The target is a bacterial DUF4258 domain-containing protein.

Target sequence: MRELVRTGRYVMTIHALDAMEDDELTVFDVERCFLTGRIVERQRDRARREWKYLVEGWLTDGSRAAVIAKVTRTGRLVVLTVYLGETGG

Starting antibody Fv, numbered sequentially along each chain: VH: QVQLVESGGGLVQPGGSLRLSCAASGFTFDYYDMSWVRQAPGKGLEWVSAIDAYFDKTYYADSVKGRFTISRDNSKNTLYLQMNSLRAEDTAVYYCARVQRRRMTEIEIDVWGQGTLVTVSS VL: QSALTQPASVSGSPGQSITISCTGTSSDIGGYGYVSWYQQHPGKAPKLMIYGNSSRPSGVSNRFSGSKSGNTASLTISGLQAGDEADYYCSSYISGTNKLVFGTGTKVEIK

A model of the two together, with the target as the first chain:
Amino acid sequence: MRELVRTGRYVMTIHALDAMEDDELTVFDVERCFLTGRIVERQRDRARREWKYLVEGWLTDGSRAAVIAKVTRTGRLVVLTVYLGETGG
Amino acid sequence: QVQLVESGGGLVQPGGSLRLSCAASGFTFDYYDMSWVRQAPGKGLEWVSAIDAYFDKTYYADSVKGRFTISRDNSKNTLYLQMNSLRAEDTAVYYCARVQRRRMTEIEIDVWGQGTLVTVSS
Amino acid sequence: QSALTQPASVSGSPGQSITISCTGTSSDIGGYGYVSWYQQHPGKAPKLMIYGNSSRPSGVSNRFSGSKSGNTASLTISGLQAGDEADYYCSSYISGTNKLVFGTGTKVEIK
Repeated sequence: MRELVRTGRYVMTIHALDAMEDDELTVFDVERCFLTGRIVERQRDRARREWKYLVEGWLTDGSRAAVIAKVTRTGRLVVLTVYLGETGG
Repeated sequence: QVQLVESGGGLVQPGGSLRLSCAASGFTFDYYDMSWVRQAPGKGLEWVSAIDAYFDKTYYADSVKGRFTISRDNSKNTLYLQMNSLRAEDTAVYYCARVQRRRMTEIEIDVWGQGTLVTVSS
Repeated sequence: QSALTQPASVSGSPGQSITISCTGTSSDIGGYGYVSWYQQHPGKAPKLMIYGNSSRPSGVSNRFSGSKSGNTASLTISGLQAGDEADYYCSSYISGTNKLVFGTGTKVEIK
């Protein structure tokens, strides 16, 4: 997952771009969240042969965030949405 | 036009079962957490259950846990509530609710259905 | 988890301002949870009026304002109008969960 981010081999959905705009986030914030973060949840979507991930990490300003992403059966990383995070425990 | 339409309400005896449905239209159903909220006649709103958009994780109020099951079918744009072991205190209007989650700790309901009445009476 | 505490009713005259309180605990309002407010006219579904403690959805009058301090959130309605007569509910996320709690509800009456 981090290698796909580091090499720019990922895409944003329209929904993810809208969530970023609503929270005034940049692509660098999402990338940093991946690179500093850890997988909190992982689930197989057997119908689509994909893995879904919840990654919690830090934004460029040091605040917390979560990114929901999938890796398709062809190995593409697709960012589905992003949330700003408070310390949730 | 964003719309939620509940169905499946009715009269049922204590200990009985009922399945509610909620048809969603006018938005991409897959992207939204969904919830059920109920309101007993003349009483306030009570959160019942939620299901998240991406992992299908489910959450329940203590009053219904173990008796109610929330589920969704994204291919049909439909939310469900299976209600088992019904009690008189479950009598309420049940609202289908679209959940907007703006932050990890910010959850609000930005779209409501008109509700379906469930009456549990002998 | 107990419902958030609201006054049973609040009344005011046309054109006045009123404030509805919503009191919880450190587990909800006083914690990490953001507060939302809902308006419900008789026989109708609720409508979102305030989210994120103080933000208004598109189409909601700026006569409605929200705030939060400690374990208490407030909804203020200025310039009271007949159409504001309804029930109002607060809601908050419960810290450490993915659950919501609603307030007990407040009936706003115009005298």

All structures here, and all verdicts on whether binding rises, falls or holds, are computed rather than measured.

## Variant 1: heavy-chain R101

Q: The starting design is our first template. Its heavy-chain R101, in CDR-H3, rests against target Y83. True or false: R101→Y strengthens predicted binding.

A: False; predicted binding gets weaker, and the complex cannot be placed reliably. A rigid ring may be a poor substitute for arginine's flexible, charged reach.

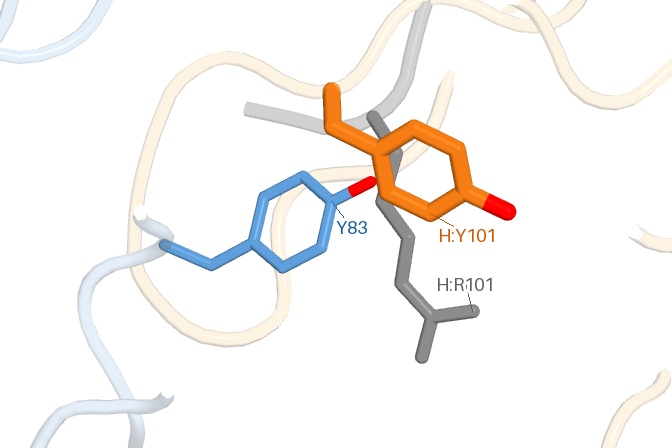
Heavy-chain R101→Y near target Y83, overlaid on the template's pose, with the old side chain gray, the new one orange and target residues blue. In every panel, a dashed line is a polar contact in that particular model; a bond that most other predictions lack is treated as absent in the text.

## Variant 2: light-chain G96

Q: Light-chain G96, in CDR-L3, grazes target G88. True or false: G96→S would boost predicted affinity.

A: True, predicted affinity goes up, and this becomes the template. The serine makes no lasting target contact, but heavy-chain M104 gains packing on target A65 and L84, and heavy-chain T105 hydrogen-bonds to target E86. The benefit looks indirect, perhaps from a less flexible loop.

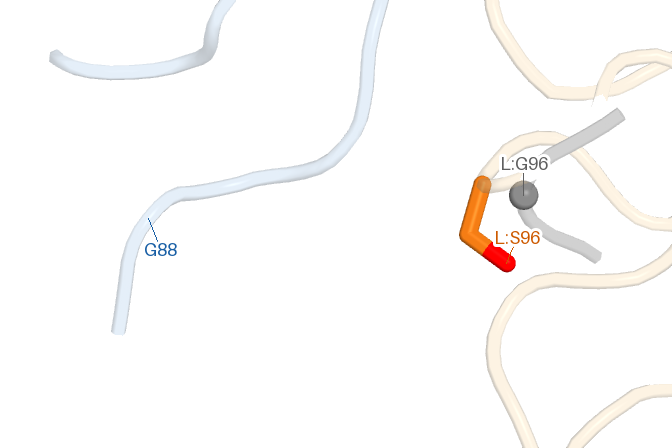
Light-chain G96→S with target G88.

## Variant 3: heavy-chain F55

Q: Heavy-chain F55, in CDR-H2, lies against target E41, Q43, K52, Y53, L54 and I68, with a backbone hydrogen bond to Q43. Is F55→L positive, negative or null for predicted affinity?

A: Strongly negative, most likely, and no dependable binding geometry emerges. Leucine is hydrophobic too, but probably cannot cover these strands as a flat ring does.

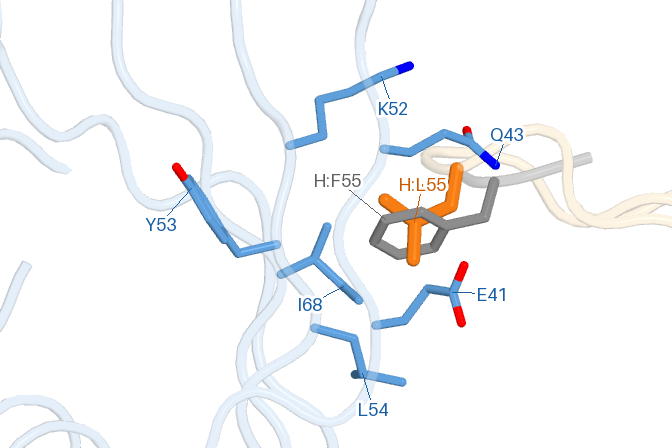
Heavy-chain F55→L with target E41, Q43, K52, Y53, L54 and I68.

## Variant 4: light-chain Y34

Q: Light-chain Y34, in CDR-L1, touches and hydrogen-bonds to target E86. Would Y34→R be worth keeping?

A: Not especially; predicted binding barely changes, so the template stays. Arginine could pair with glutamate, yet it finds no steady partner on the target. The tyrosine's hydrogen bond appears dispensable.

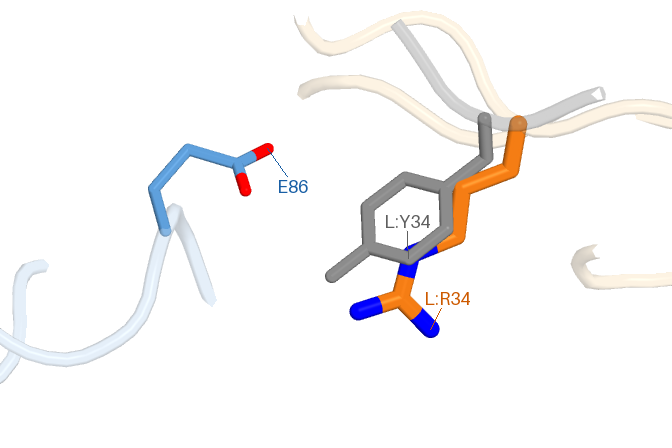
Light-chain Y34→R with target E86.

## Variant 5: heavy-chain Y54

Q: Heavy-chain Y54, in CDR-H2, nestles against target I68, L80 and T81 and makes a backbone hydrogen bond to K52. What is your call on Y54→L: keep, cut or indifferent?

A: Cut; predicted binding worsens sharply, leaving the docking uncertain. This largely hydrophobic patch may need the breadth of an aromatic ring.

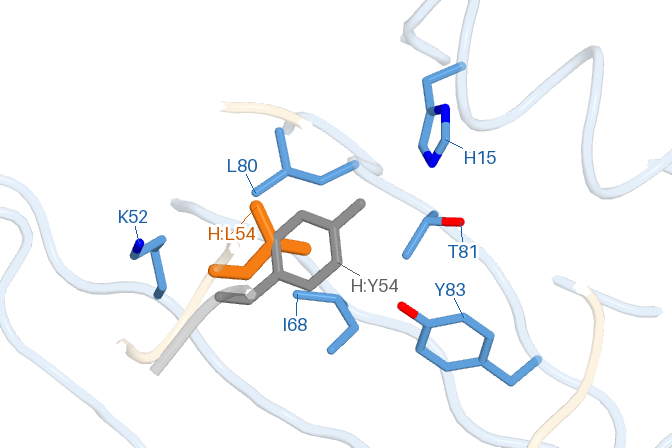
Heavy-chain Y54→L with target H15, K52, I68, L80, T81 and Y83.

## Variant 6: heavy-chain M104 and I107

Q: In CDR-H3, heavy-chain M104 contacts target E56, A65, A66, L84 and G85, and its backbone hydrogen-bonds to that of L84. Heavy-chain I107 has no regular target contact. Do M104→I and I107→P together disrupt the modelled association?

A: Yes, severely, and no trustworthy pose remains. Branched isoleucine may fit poorly where methionine lay, or proline may distort the loop; we cannot separate these effects.

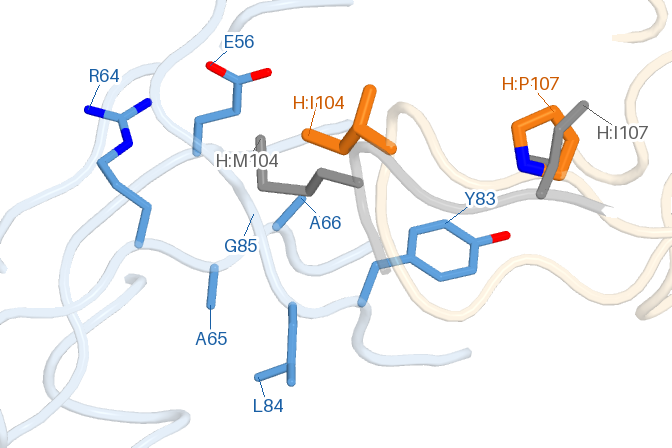
Heavy-chain M104→I and I107→P with target E56, R64, A65, A66, Y83, L84 and G85.

## Variant 7: light-chain Y32

Q: Light-chain Y32, in CDR-L1, leans on target E86. True or false: Y32→F strengthens predicted binding.

A: False; predicted binding is essentially unchanged, and we retain tyrosine. Phenylalanine makes the same contact, suggesting that the hydroxyl adds little.

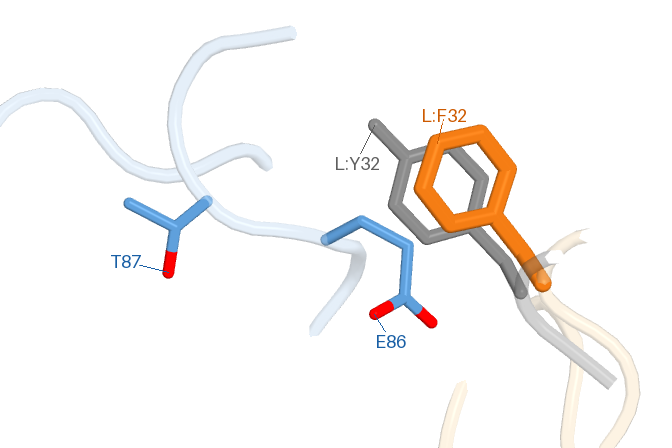
Light-chain Y32→F with target E86 and T87.

## Variant 8: heavy-chain R101 and M104

Q: Heavy-chain R101 meets target Y83, while heavy-chain M104 sits among target E56, A65, A66, L84 and G85. True or false: R101→M with M104→R would boost predicted affinity.

A: False; predicted affinity drops steeply, and the complex is poorly defined. The swap preserves net charge but moves it into fairly nonpolar surroundings, which may be costly. Either mutation could be responsible.

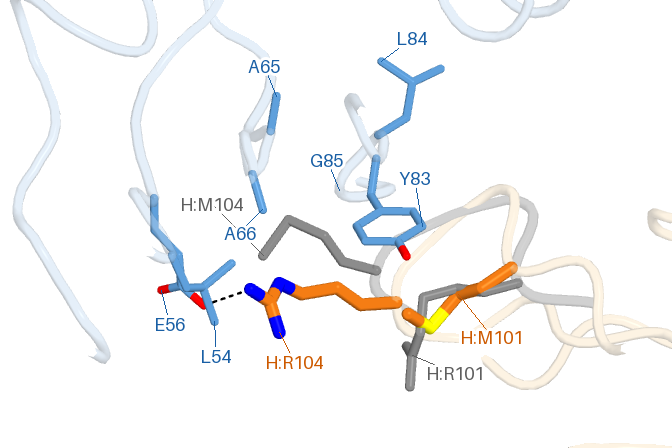
Heavy-chain R101→M and M104→R with target L54, E56, A65, A66, Y83, L84 and G85.

## Variant 9: heavy-chain F55

Q: Heavy-chain F55 spans target E41, Q43, K52 through L54, and I68. Is F55→Y positive, negative or null for predicted affinity?

A: Strongly negative, most likely, with no convincing placement on the target. Since leucine also fares badly, the site seems to demand a close fit, with little room for an added polar hydroxyl.

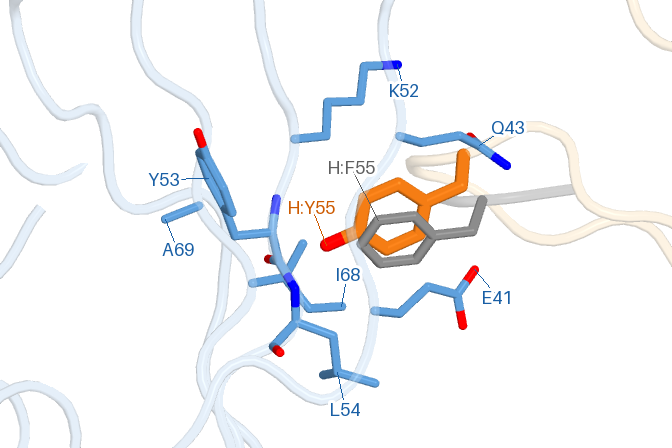
Heavy-chain F55→Y with target E41, Q43, K52, Y53, L54, I68 and A69.

## Variant 10: light-chain Y32

Q: Light-chain Y32 still rests on target E86. Would Y32→W be worth keeping?

A: Not especially; predicted binding hardly moves, and the template stands. Tryptophan also touches E86, so this contact seems indifferent to which of these rings supplies it.

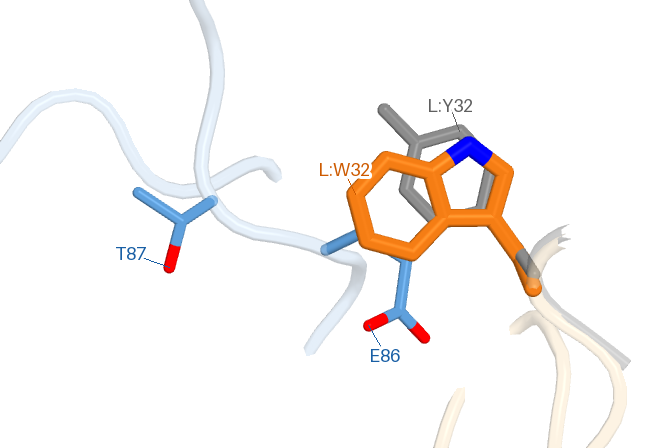
Light-chain Y32→W with target E86 and T87.

## Variant 11: heavy-chain E106 and light-chain Y34

Q: Heavy-chain E106, in CDR-H3, has no persistent target contact, while light-chain Y34 hydrogen-bonds to target E86. What is your call on E106→Q with Y34→F: keep, cut or indifferent?

A: Keep; predicted binding improves, and both enter the template. Neither new residue holds on to the target. Heavy-chain M104 trades packing on target E56, A65 and L84 for E86, and light-chain Y32 reaches target G89. Removing a negative charge or a hydroxyl may let the loops resettle, but neither mutation can be credited alone.

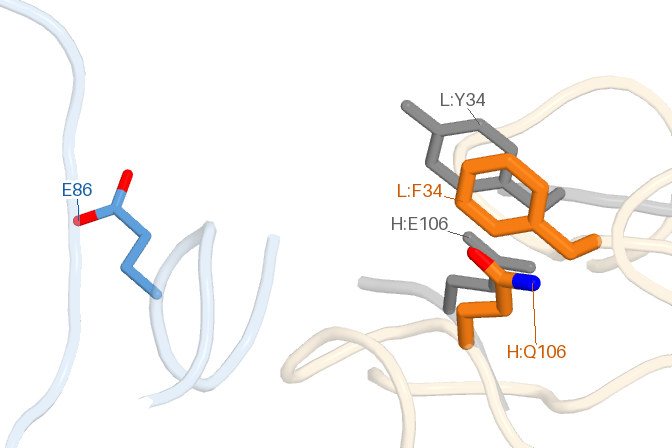
Heavy-chain E106→Q and light-chain Y34→F with target E86.

## Variant 12: heavy-chain R101

Q: In the updated template, heavy-chain R101 still lies against target Y83. Does R101→Y disrupt the modelled association here?

A: Yes, badly, and again the docking is unreliable. The preference for arginine over tyrosine apparently survives the surrounding changes.

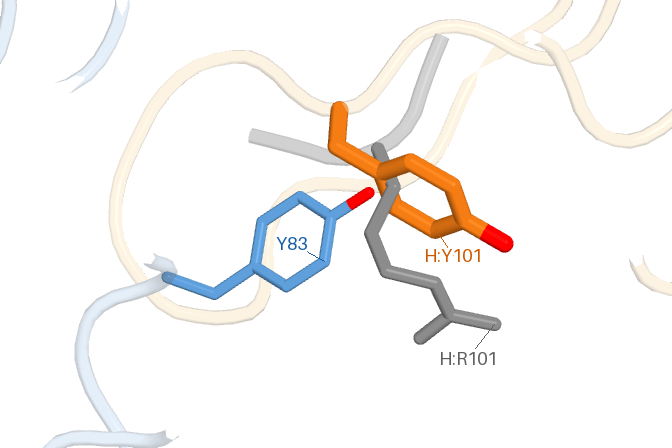
Heavy-chain R101→Y near target Y83, overlaid on the template's pose.

## Variant 13: heavy-chain R103

Q: Heavy-chain R103, in CDR-H3, presses against target L84. True or false: R103→F strengthens predicted binding.

A: False; predicted binding gets much weaker, with no well-supported pose. A leucine neighbour might seem to invite phenylalanine, but arginine can pack with its stem while leaving its charged tip in water, which may suit this spot better.

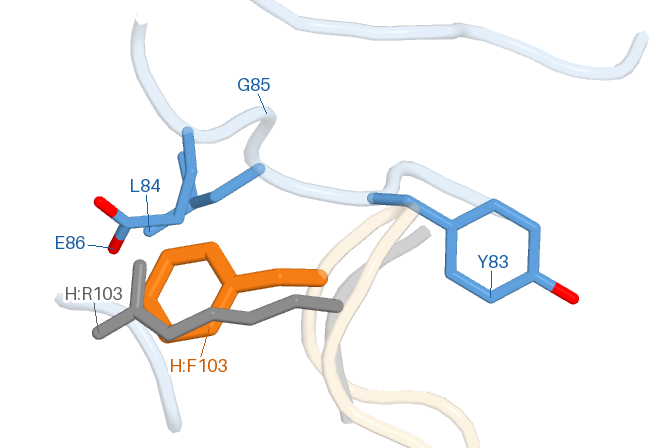
Heavy-chain R103→F with target Y83, L84, G85 and E86.

## Variant 14: heavy-chain Y31

Q: Heavy-chain Y31, in CDR-H1, rests on H15 in a target helix. True or false: Y31→D would boost predicted affinity.

A: False; predicted affinity goes down, so tyrosine stays. Aspartate still touches H15, now joined by heavy-chain Y32. The backbone hydrogen bond to target Q43 passes from heavy-chain F55 to D56, F55 picks up target R42, and heavy-chain M104 loses target E86. A small acid probably covers the histidine less well than a ring.

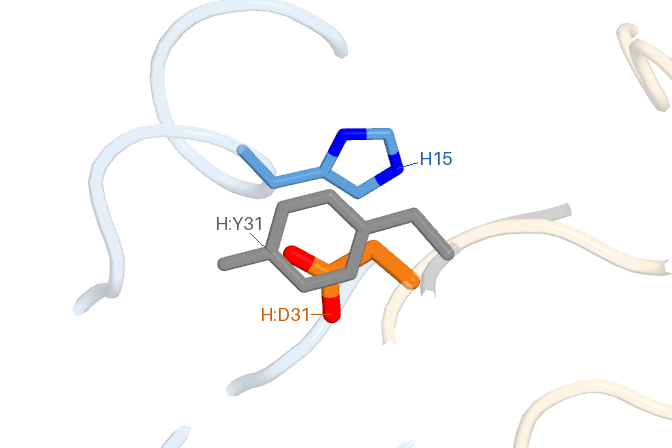
Heavy-chain Y31→D with target H15.

## Variant 15: heavy-chain F55

Q: Heavy-chain F55 covers the target strands around Q43, L54 and I68. What is your call on F55→G for predicted affinity: positive, negative or null?

A: Strongly negative, most likely, and the binder's position becomes doubtful. Glycine removes the side chain and frees the backbone, presumably sacrificing the fit that leucine and tyrosine also fail to reproduce.

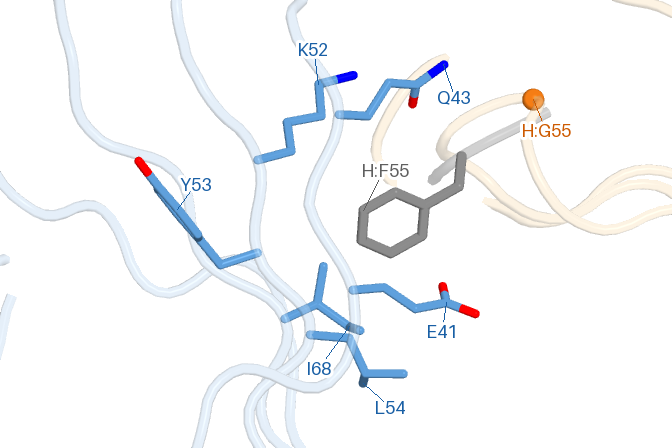
Heavy-chain F55→G with target E41, Q43, K52, Y53, L54 and I68.

## Variant 16: heavy-chain R101

Q: Heavy-chain R101 remains paired with target Y83. Would R101→Q be worth keeping?

A: No, predicted binding declines greatly, and no clear arrangement emerges. Glutamine is flexible and polar, but shorter and neutral. Every replacement tried here removes the positive charge, so an attraction between arginine and the aromatic ring may matter.

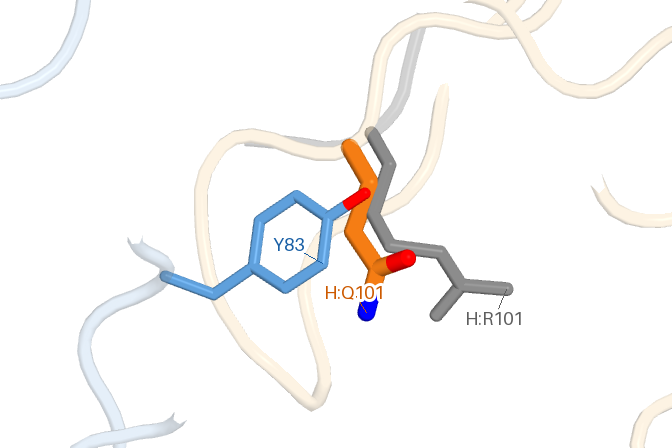
Heavy-chain R101→Q with target Y83.

## Variant 17: heavy-chain Y31

Q: Heavy-chain Y31 lies against target H15. What is your call on Y31→L: keep, cut or indifferent?

A: Cut; predicted binding worsens. Leucine preserves the H15 contact, while heavy-chain M104 shifts from target Y83 and E86 toward E56 and L84. With both an acid and an aliphatic residue falling short, the histidine seems to prefer an aromatic partner.

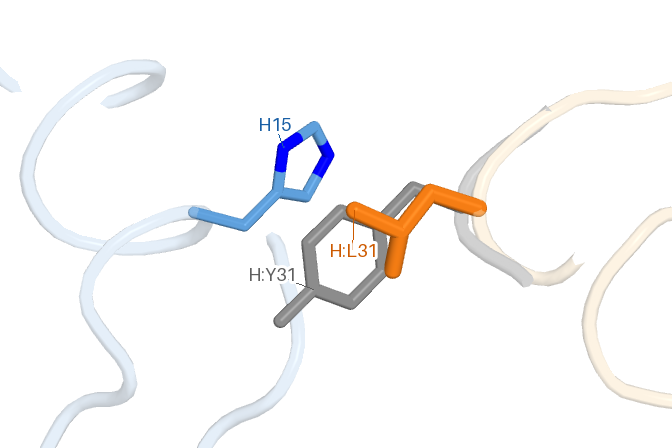
Heavy-chain Y31→L with target H15.

## Variant 18: heavy-chain T105

Q: Heavy-chain T105, in CDR-H3, contacts target G89. Does T105→D disrupt the modelled association?

A: No, the modelled association is greatly promoted, and this becomes the template. Aspartate only brushes target E86, heavy-chain M104 gains target L54, and light-chain Y32 lets go of target G89. These contacts do not readily explain so large a gain, especially with an acid near another acid. Aspartate may favor a loop shape that seats M104 better.

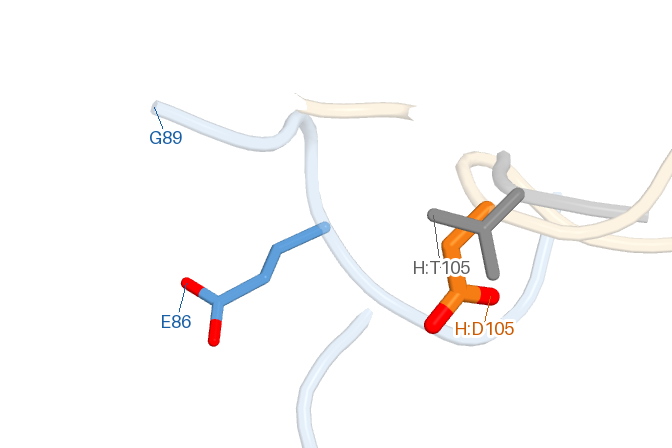
Heavy-chain T105→D with target E86 and G89.

## What the predictions favor

The best design carries light-chain Y34→F and G96→S with heavy-chain T105→D and E106→Q. Its interface is confidently modelled, and its predicted binding is far better than at the start.

Final sequence: VH: QVQLVESGGGLVQPGGSLRLSCAASGFTFDYYDMSWVRQAPGKGLEWVSAIDAYFDKTYYADSVKGRFTISRDNSKNTLYLQMNSLRAEDTAVYYCARVQRRRMDQIEIDVWGQGTLVTVSS VL: QSALTQPASVSGSPGQSITISCTGTSSDIGGYGFVSWYQQHPGKAPKLMIYGNSSRPSGVSNRFSGSKSGNTASLTISGLQAGDEADYYCSSYISSTNKLVFGTGTKVEIK

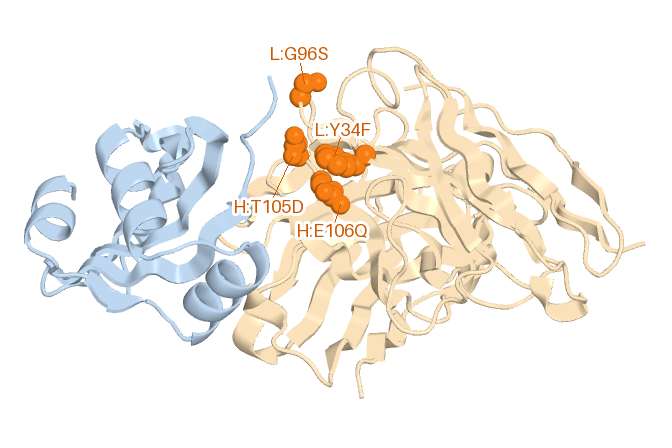
The final complex, with the target pale blue, the binder pale orange and side chains that differ from the start as orange spheres.

The predictions favor an interface carried by the heavy chain, with aromatic residues on the target's strands and helix. Heavy-chain F55 is best left as phenylalanine, over the patch around target L54 and I68. Heavy-chain Y54 supplies a ring against target I68, L80 and T81, and in the final design also hydrogen-bonds to target H15, where heavy-chain Y31 provides another ring. Heavy-chain K57 forms a salt bridge with target E41, though no variant tests it.

In heavy-chain CDR-H3, the predictions favor long, positive side chains: R101 against target Y83 and R103 against target L84. Flexible, nonpolar M104 contacts target L54, A66, Y83, G85 and E86 and pairs its backbone with L84. It appears important, although it is only ever replaced alongside another mutation.

The changes to avoid are shrinking those heavy-chain rings, adding a hydroxyl to F55 and neutralizing either arginine. Light-chain positions 32 and 34 are more forgiving. The predicted gains come from residues with little or no direct target contact, so this target seems to favor preserving the main contacts and tuning the loops around them: aspartate at heavy-chain 105, serine at light-chain 96, and glutamine at heavy-chain 106 together with phenylalanine at light-chain 34.